Mutational analysis of a nanobody against a DUF3783 domain-containing protein

The target is a DUF3783 domain-containing protein from Eubacteriales.

Target sequence: MAASREKVLYFEPQPSEQTAALKTVLVRMGVRIKNVEAVSAGQTVGFLLNRKGFEPTDETADAPSAPMMVLDGFTEKRLDILLREMKAYGVSVPYKAMVTEHNIGWTLSDLFTELVREHEAMHQ

Starting nanobody (VHH), numbered sequentially along the chain: QLQLVESGGGLVQAGGSMRLSCAASGSRGLSTLGWHRQAPGKQRELVAAIGGTYTYYDDSVKGRFTISRDNTKNTVYLQMNSLKVEDTAVYYCARLFVNILGGTYWGQGTQVTVSS

A model of the two together, with the target as the first chain:
């Protein structure tokens, strides 16, 4: 079976039991997961995804203050399945971003800041 | 409600300059905005984007185009210098969400025509 191109970067400020459930969902779907550590919050999304043309930097940044997922390579259909499976397994990660050509060069920290801003604007 | 209004397009001779404006209303702060273009018979392509402190430029416009914003007017600009005939296109302002629900919200577009 060919490896899935779908990948999730996952960050959590503190370990939780939902991490095991999330990994179960992702493994069942054939989606690759990479746990990101707080010290890497200043790295670009592209570097964290191991994309060609993105090199590590010495930049540091505040780590996300809440669990976050960064999704790469998902179709709408596959995203719908992921969300249903997460709900079925009791996994809740409100801050989820989709990788695009305009945001792949952002640091994880900056991406999280924008996710919070977008979330606040939606819930006013 | 988010509304994006482009202006500044028109006819310009090759080698000339033009500045496009995108006024955003109904949007909190200056979120990520970008410019896309669609030339006749081609797919719409991202030309430049600005979000927070990050800017993005397509390779075809680097060094010639500059994206900027004015927080006081909630407006984003695309300064286009050294224009070429191949820059001829409809230019669309877009709100570029990062969350999985957001997608892209488009303005109506403004025509830029570069004559030789």
């Amino acid at each position: 079976m060919a490896a899935s191109r779908e990948k999730v970067l996952y960050f959590e400020p503190q370990p939780s039991e939902q991490t095991a459930a999330l990994k179960t969902v992702l493994v069942r779907m054939g989606v690759r997961i990479k746990n990101v550590e707080a010290v890497s919050a200043g790295q670009t999304v592209g570097f964290l995804l191991n994309r060609k043309g993105f090199e590590p930097t010495d930049e540091t940044a505040d780590a996300p203050s809440a669990p976050m997922m960064v999704l790469d390579g998902f179709t709408e259909k596959r995203l719908d399945i992921l969300l249903r499976e997460m709900k079925a397994y009791g996994v809740s990660v409100p801050y989820k971003a989709m990788v695009t050509e305009h945001n792949i060069g952002w640091t994880l920290s900056d991406l999280f800041t924008e996710l919070v801003r977008e979330h606040e604007a939606m819930h006013q | 409600q988010l509304q994006l209004v482009e202006s500044g397009g028109g006819l310009v001779q090759a080698g000339g300059s033009m500045r496009l404006s995108c006024a955003a209303s109904g949007s909190r702060g200056l979120s990520t905005l970008g410019w896309h273009r669609q030339a006749p018979g081609k797919q719409r392509e991202l030309v430049a984007a600005i979000g927070g402190t990050y800017t993005y430029y397509d390779d075809s416009v680097k060094g010639r185009f500059t994206i900027s914003r004015d927080n006081t007017k909630n407006t984003v600009y695309l300064q286009m210098n050294s224009l070429k005939v191949e820059d001829t296109a409809v230019y669309y302002c877009a709100r570029l969400f990062v969350n999985i629900l957001g997608g892209t919200y488009w303005g109506q577009g403004t025509q830029v025509t570069v004559s030789s």

All structures and effects on binding are computed predictions, and none is confirmed by experiment.

If T32I/Y54G is engineered into the starting binder, the target is predicted to find it a looser partner. In CDR1, I32 keeps the threonine's contacts with target H102 and W106 and adds E114. In CDR2, glycine gives up the tyrosine's packing against target G105 and W106, while binder T53 and Y56 settle against target D110 and H102, respectively. The lost ring may outweigh these additions, but the two mutations are not separated here. The starting sequence remains the baseline.

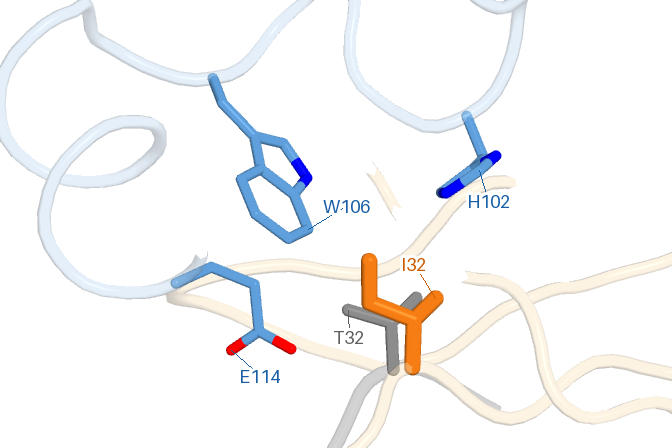
T32I beside target H102, W106 and E114, with the old side chain in gray, the new one in orange and target residues in blue. Dashes in these pictures mark polar contacts in a single prediction; the discussion ignores those that don't recur across predictions.

R28H/I100V is expected to leave the binder holding the target about as tightly. In CDR1, R28 only grazes target A121 and Q124, whereas H28 rests on R117. In CDR3, V100 retains the backbone hydrogen bond to target K96 and most of the isoleucine's packing, exchanging target L83 for L71. This hydrophobic pocket appears to accept either branched side chain. Neither mutation is kept.

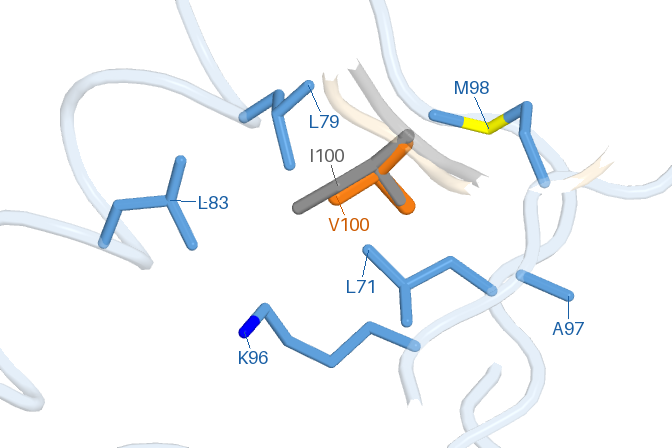
I100V among target L71, L79, L83, K96, A97 and M98.

The predicted outcome of T53V/G102Y is a gain in binding. G102 in CDR3 has no stable contact, but tyrosine reaches target E118 and M122, plausibly covering more of that helix. V53 in CDR2 loses the threonine's faint contact with target D110, while neighbouring binder Y54 gains hydrogen bonds to target D110 and the T107 backbone. Binder N99 loses a hydrogen bond to target E118. Either mutation could supply the gain, and both enter the baseline.

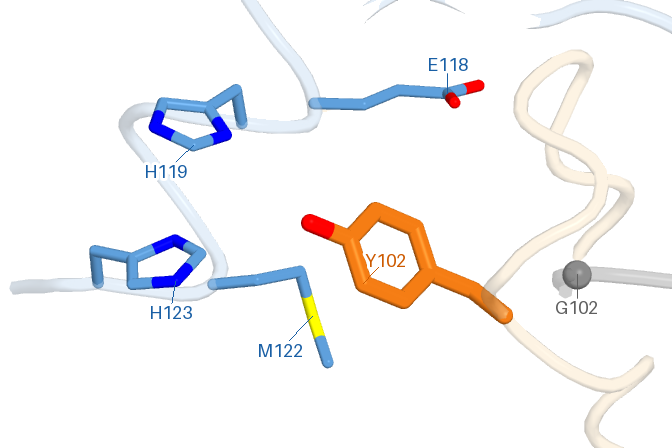
G102Y beside target E118, H119, M122 and H123.

Assessed for binding to the target, the N99S variant is predicted to bind more strongly than the baseline. Serine keeps this CDR3 position's backbone hydrogen bond to target E118 but gives up the asparagine's bond to the target P94 backbone and its packing against L115. Binder I100 now reaches target L83, while binder Y102 leaves target E118. The smaller residue may let the loop seat I100 better. N99S is carried forward.

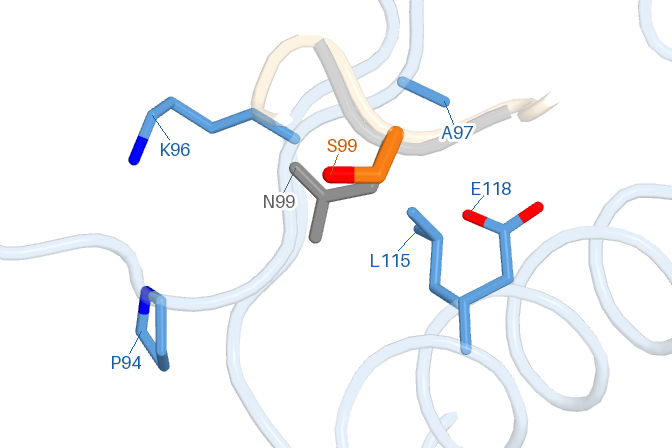
N99S with target P94, K96, A97, L115 and E118.

With L33M built into the binder, the target is expected to find it an essentially unchanged partner. Neither leucine nor methionine at this CDR1 position makes a lasting contact with the target, so the exchange of hydrophobic side chains probably has little bearing on the interface. The baseline keeps L33.

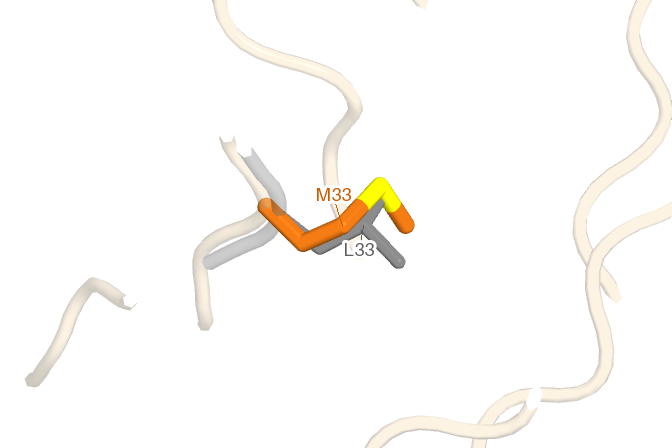
L33M, with no target residue near enough to be drawn.

In the prediction, G51S/G52L leaves the binder binding the target more tightly. Of these two CDR2 glycines, G51 only brushes target W106 and G52 has no stable contact. S51 now packs against W106 and L52 against target R117, and binder R28 and L46 gain contacts with target A121 and H102, respectively. The side chains may fill empty space or restrain a flexible loop, though their separate contributions are unknown. Both join the baseline.

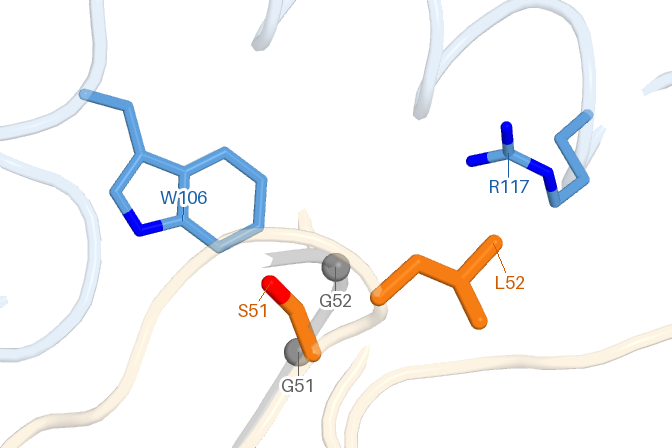
G51S/G52L beside target W106 and R117.

The computed outcome of T32I/L101D is a gain in binding. Where T32 lies only loosely against target H102, W106 and E114, the larger, nonpolar isoleucine packs against all three. In CDR3, L101 has no lasting contact and D101 merely skims target P94. Binder R28 loses its packing against target A121. A closer fit to the target's aromatic rings is a plausible cause, but the aspartate may also contribute. The pair is carried forward.

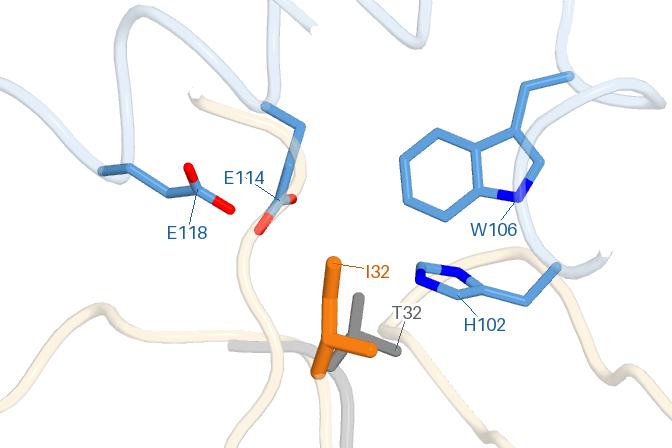
T32I with target H102, W106, E114 and E118.

The L30N/Y54G variant is modelled as binding less strongly than this baseline. L30 in CDR1 lies against target E118, A121 and M122, whereas polar N30 only grazes E114 and R117. Removing binder Y54 eliminates packing against target W106 and D110 and hydrogen bonds to D110 and the T107 backbone, although binder V53 moves onto W106 and D110. Binder S31 also loses its hydrogen bond to target E114, and binder I32 its contact with target H102. The design is set aside.

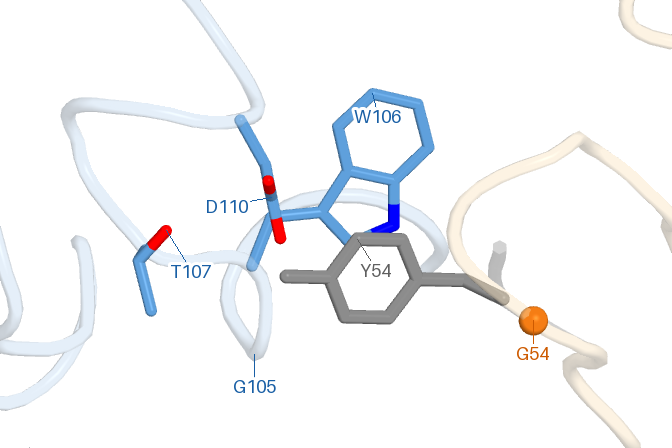
Y54G beside target G105, W106, T107 and D110.

If Y54G alone is introduced, the target is predicted to find the binder much the same partner. The tyrosine's contacts disappear again, as does the hydrogen bond from binder Y56 to target E101. Binder V53 takes up packing against target W106 and D110, and binder L2 meets target M122, which may compensate. This points to L30N, alone or together with Y54G, as the liability in the preceding design. The baseline retains Y54.

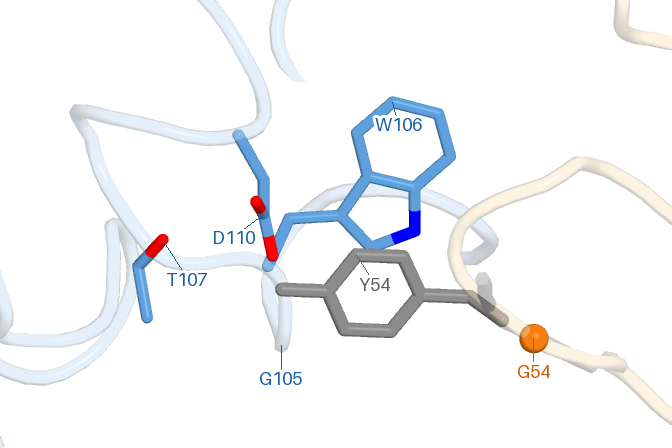
Y54G with target G105, W106, T107 and D110.

Y54G/S99G is expected to leave the binder binding far less tightly. G99 preserves the serine's backbone hydrogen bond to target E118, binder V53 again stands in for Y54, and binder D101 gains a salt bridge to target K96. Binder L46 loses target H102, and binder Y56 its hydrogen bond to target E101. These contacts do not explain so large a loss. Since Y54G alone is tolerated, G99 may make CDR3 too flexible, at least in this combination. Both mutations are dropped.

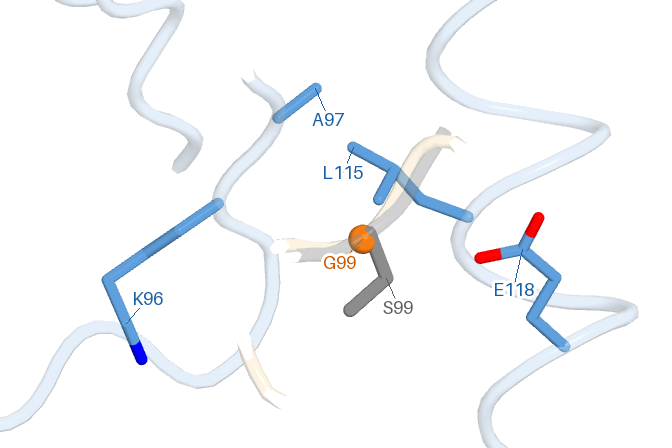
S99G with target K96, A97, L115 and E118.

The predicted outcome of Y54G/D101N is no real change in binding. Binder V53 once more covers target W106 and D110 in the tyrosine's absence, and N101, like the aspartate, makes only marginal contact with target P94. A negative charge at binder position 101 therefore seems dispensable. The baseline is unchanged.

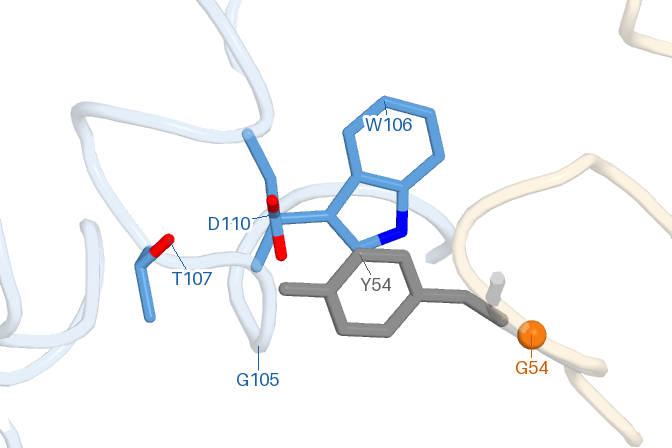
Y54G near target G105, W106, T107 and D110.

Against the target, the A49T/I100F variant is computed to bind less strongly than the baseline. T49 in CDR2 contacts target H102, as alanine does. F100 keeps the isoleucine's packing partners and adds target L71, but loses the backbone hydrogen bond to target K96. The bulky ring may push the two backbones apart, although the threonine could also be responsible for the loss. Neither mutation is adopted.

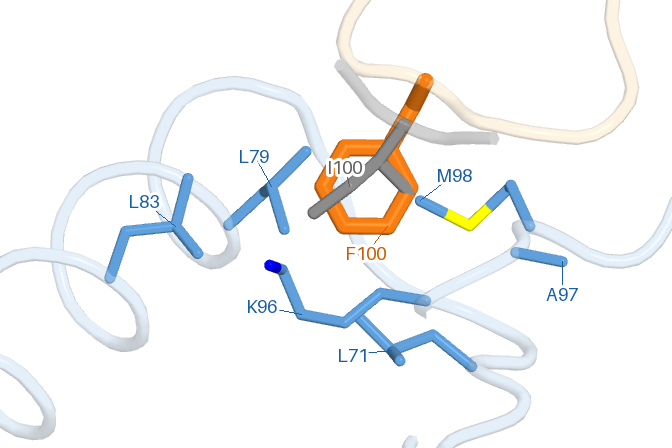
I100F among target L71, L79, L83, K96, A97 and M98.

If the binder carries R28E/Y102K, the target is expected to find it a looser partner. E28 loses the arginine's slight contact with target A121. K102 still touches target M122, but binder F97 no longer does. An aromatic ring may suit this methionine better than a flexible, charged lysine, though the charge reversal at binder position 28 cannot be excluded as a cause. The baseline stands.

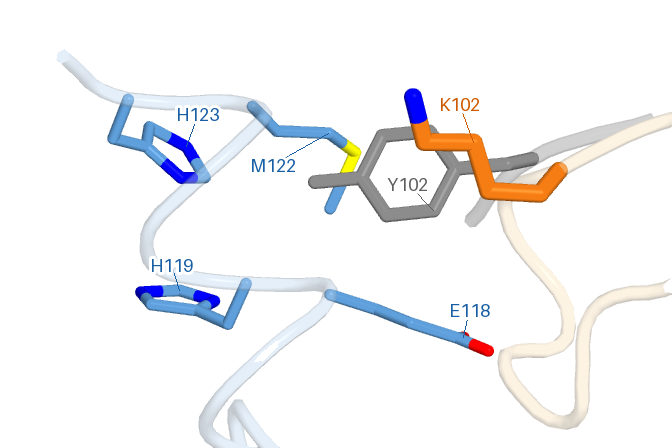
Y102K beside target E118, H119, M122 and H123.

As modelled, Y54G/I100V leaves the binder binding about as tightly. V100 loses target L83 but keeps the isoleucine's other packing and its backbone hydrogen bond to target K96. Binder V53 takes over the tyrosine's packing, binder D101 forms a salt bridge with target K96, and binder Y56 loses its hydrogen bond to target E101. Valine again appears adequate for the pocket, but the design is not carried forward.

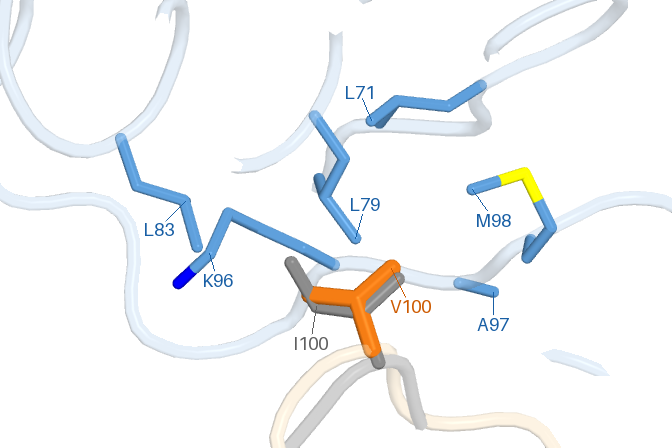
I100V with target L71, L79, L83, K96, A97 and M98.

The computed outcome of Y56W/L96Y is a loss of binding. In CDR2, W56 still lies against target E101 and H102, but its hydrogen bond goes to the backbone of E101 instead of the side chain. In CDR3, L96 packs against target H102, whereas Y96 only brushes H102 and E118. The larger residues may fit poorly around this histidine, and either could be at fault. Neither is retained.

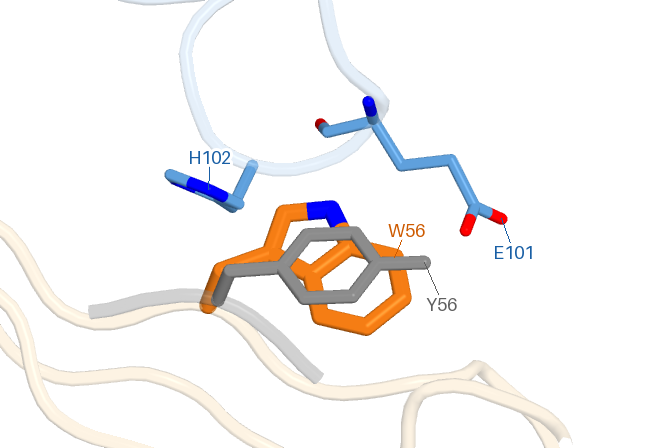
Y56W beside target E101 and H102.

The Y56G variant is predicted to bind far less strongly than the baseline. Glycine loses the tyrosine's hydrogen bond to target E101 and its packing against E101 and H102. Binder framework residue L46 also parts from both, and binder I32 from target E114. New contacts, from binder L30 to target W106 and D110 and from binder Y54 to target E101, suggest a shifted pose. Y56 thus appears to anchor this side of the interface, and it stays.

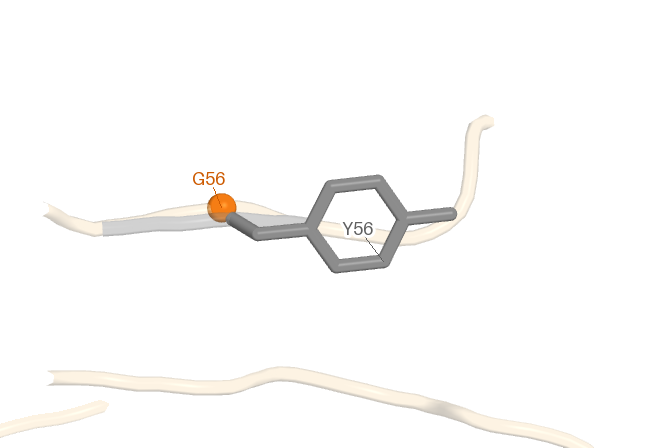
Y56G, with the old binder laid onto the new pose and no target residue close enough to be drawn.

With A49S engineered into the binder, the target is predicted to find it a looser partner. The alanine methyl group sits against target H102, while serine hardly reaches it. A small nonpolar group seems to suit this spot better than a hydroxyl, which is also consistent with the result for A49T/I100F. The baseline keeps A49.

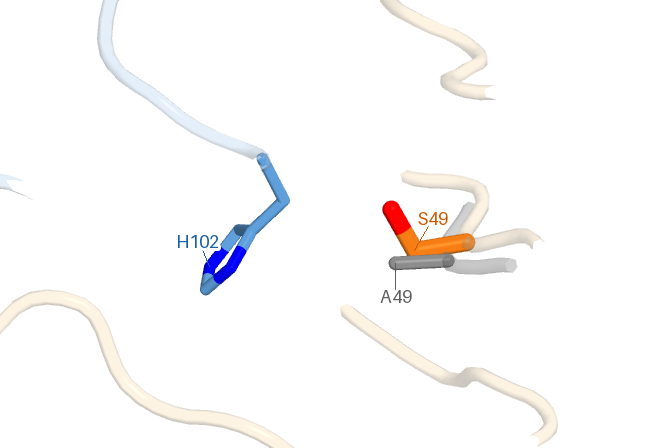
A49S beside target H102.

R28Q/S99N is expected to leave the binder binding about as tightly as the baseline. Q28 grazes target A121 as arginine does. N99 recovers its hydrogen bond to the target P94 backbone and its contact with L115, binder I100 loses target L83, and binder D101 gains a salt bridge to target K96. Reversing N99S thus carries no clear cost here, so the serine's advantage may depend on context or be balanced by R28Q. Neither mutation is kept.

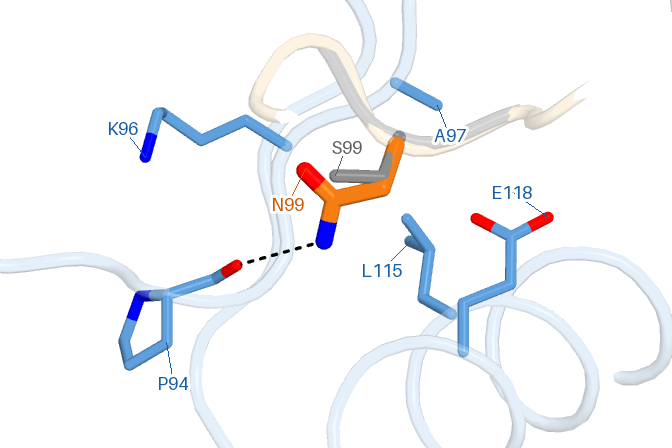
S99N with target P94, K96, A97, L115 and E118.

The best design overall carries T32I/G51S/G52L/T53V/N99S/L101D/G102Y. It is predicted to bind far better than the starting nanobody, and its interface is modelled with confidence.

Final sequence: QLQLVESGGGLVQAGGSMRLSCAASGSRGLSILGWHRQAPGKQRELVAAISLVYTYYDDSVKGRFTISRDNTKNTVYLQMNSLKVEDTAVYYCARLFVSIDYGTYWGQGTQVTVSS

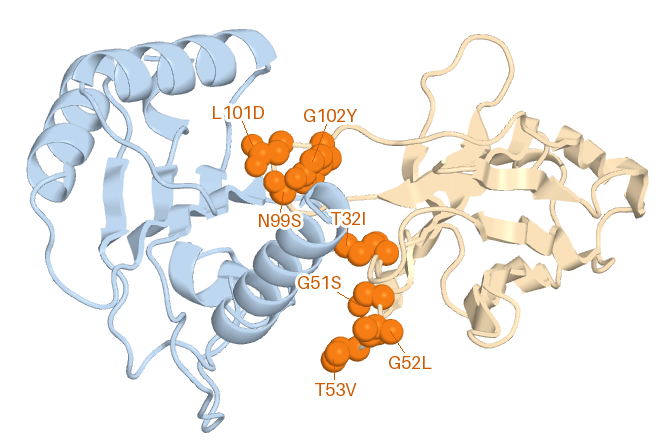
The whole final complex, with the target in pale blue, the binder in pale orange and the side chains that differ from the start as orange spheres.

The predictions favor a binder whose CDR3 pairs its backbone with target K96 and M98 and presents branched hydrophobic side chains. Binder V98, which is never varied, lies against target N103, W106, L111, E114 and L115, while binder I100 occupies the pocket at target L79 and L83, where valine is also tolerated. Between them, serine is favored and asparagine is acceptable in some contexts. Around target E101, H102 and W106, the clearest preferences are for tyrosine at binder position 56 and alanine at 49, each supported by a single mutation.

Paired mutations suggest further preferences on the binder: aliphatic I32 and L96 against target H102, S51 and L52 toward target W106 and R117, and L30 and aromatic Y102 near target M122. Binder Y54 appears dispensable when V53 is present, despite its hydrogen bonds, and binder position 101 needs no charge. The predictions argue most directly against glycine at binder position 56 and serine at 49. With less certainty, because each comes with a second mutation, they also disfavor glycine at 99, asparagine at 30, lysine at 102, and bulkier aromatic residues at 56, 96 and 100.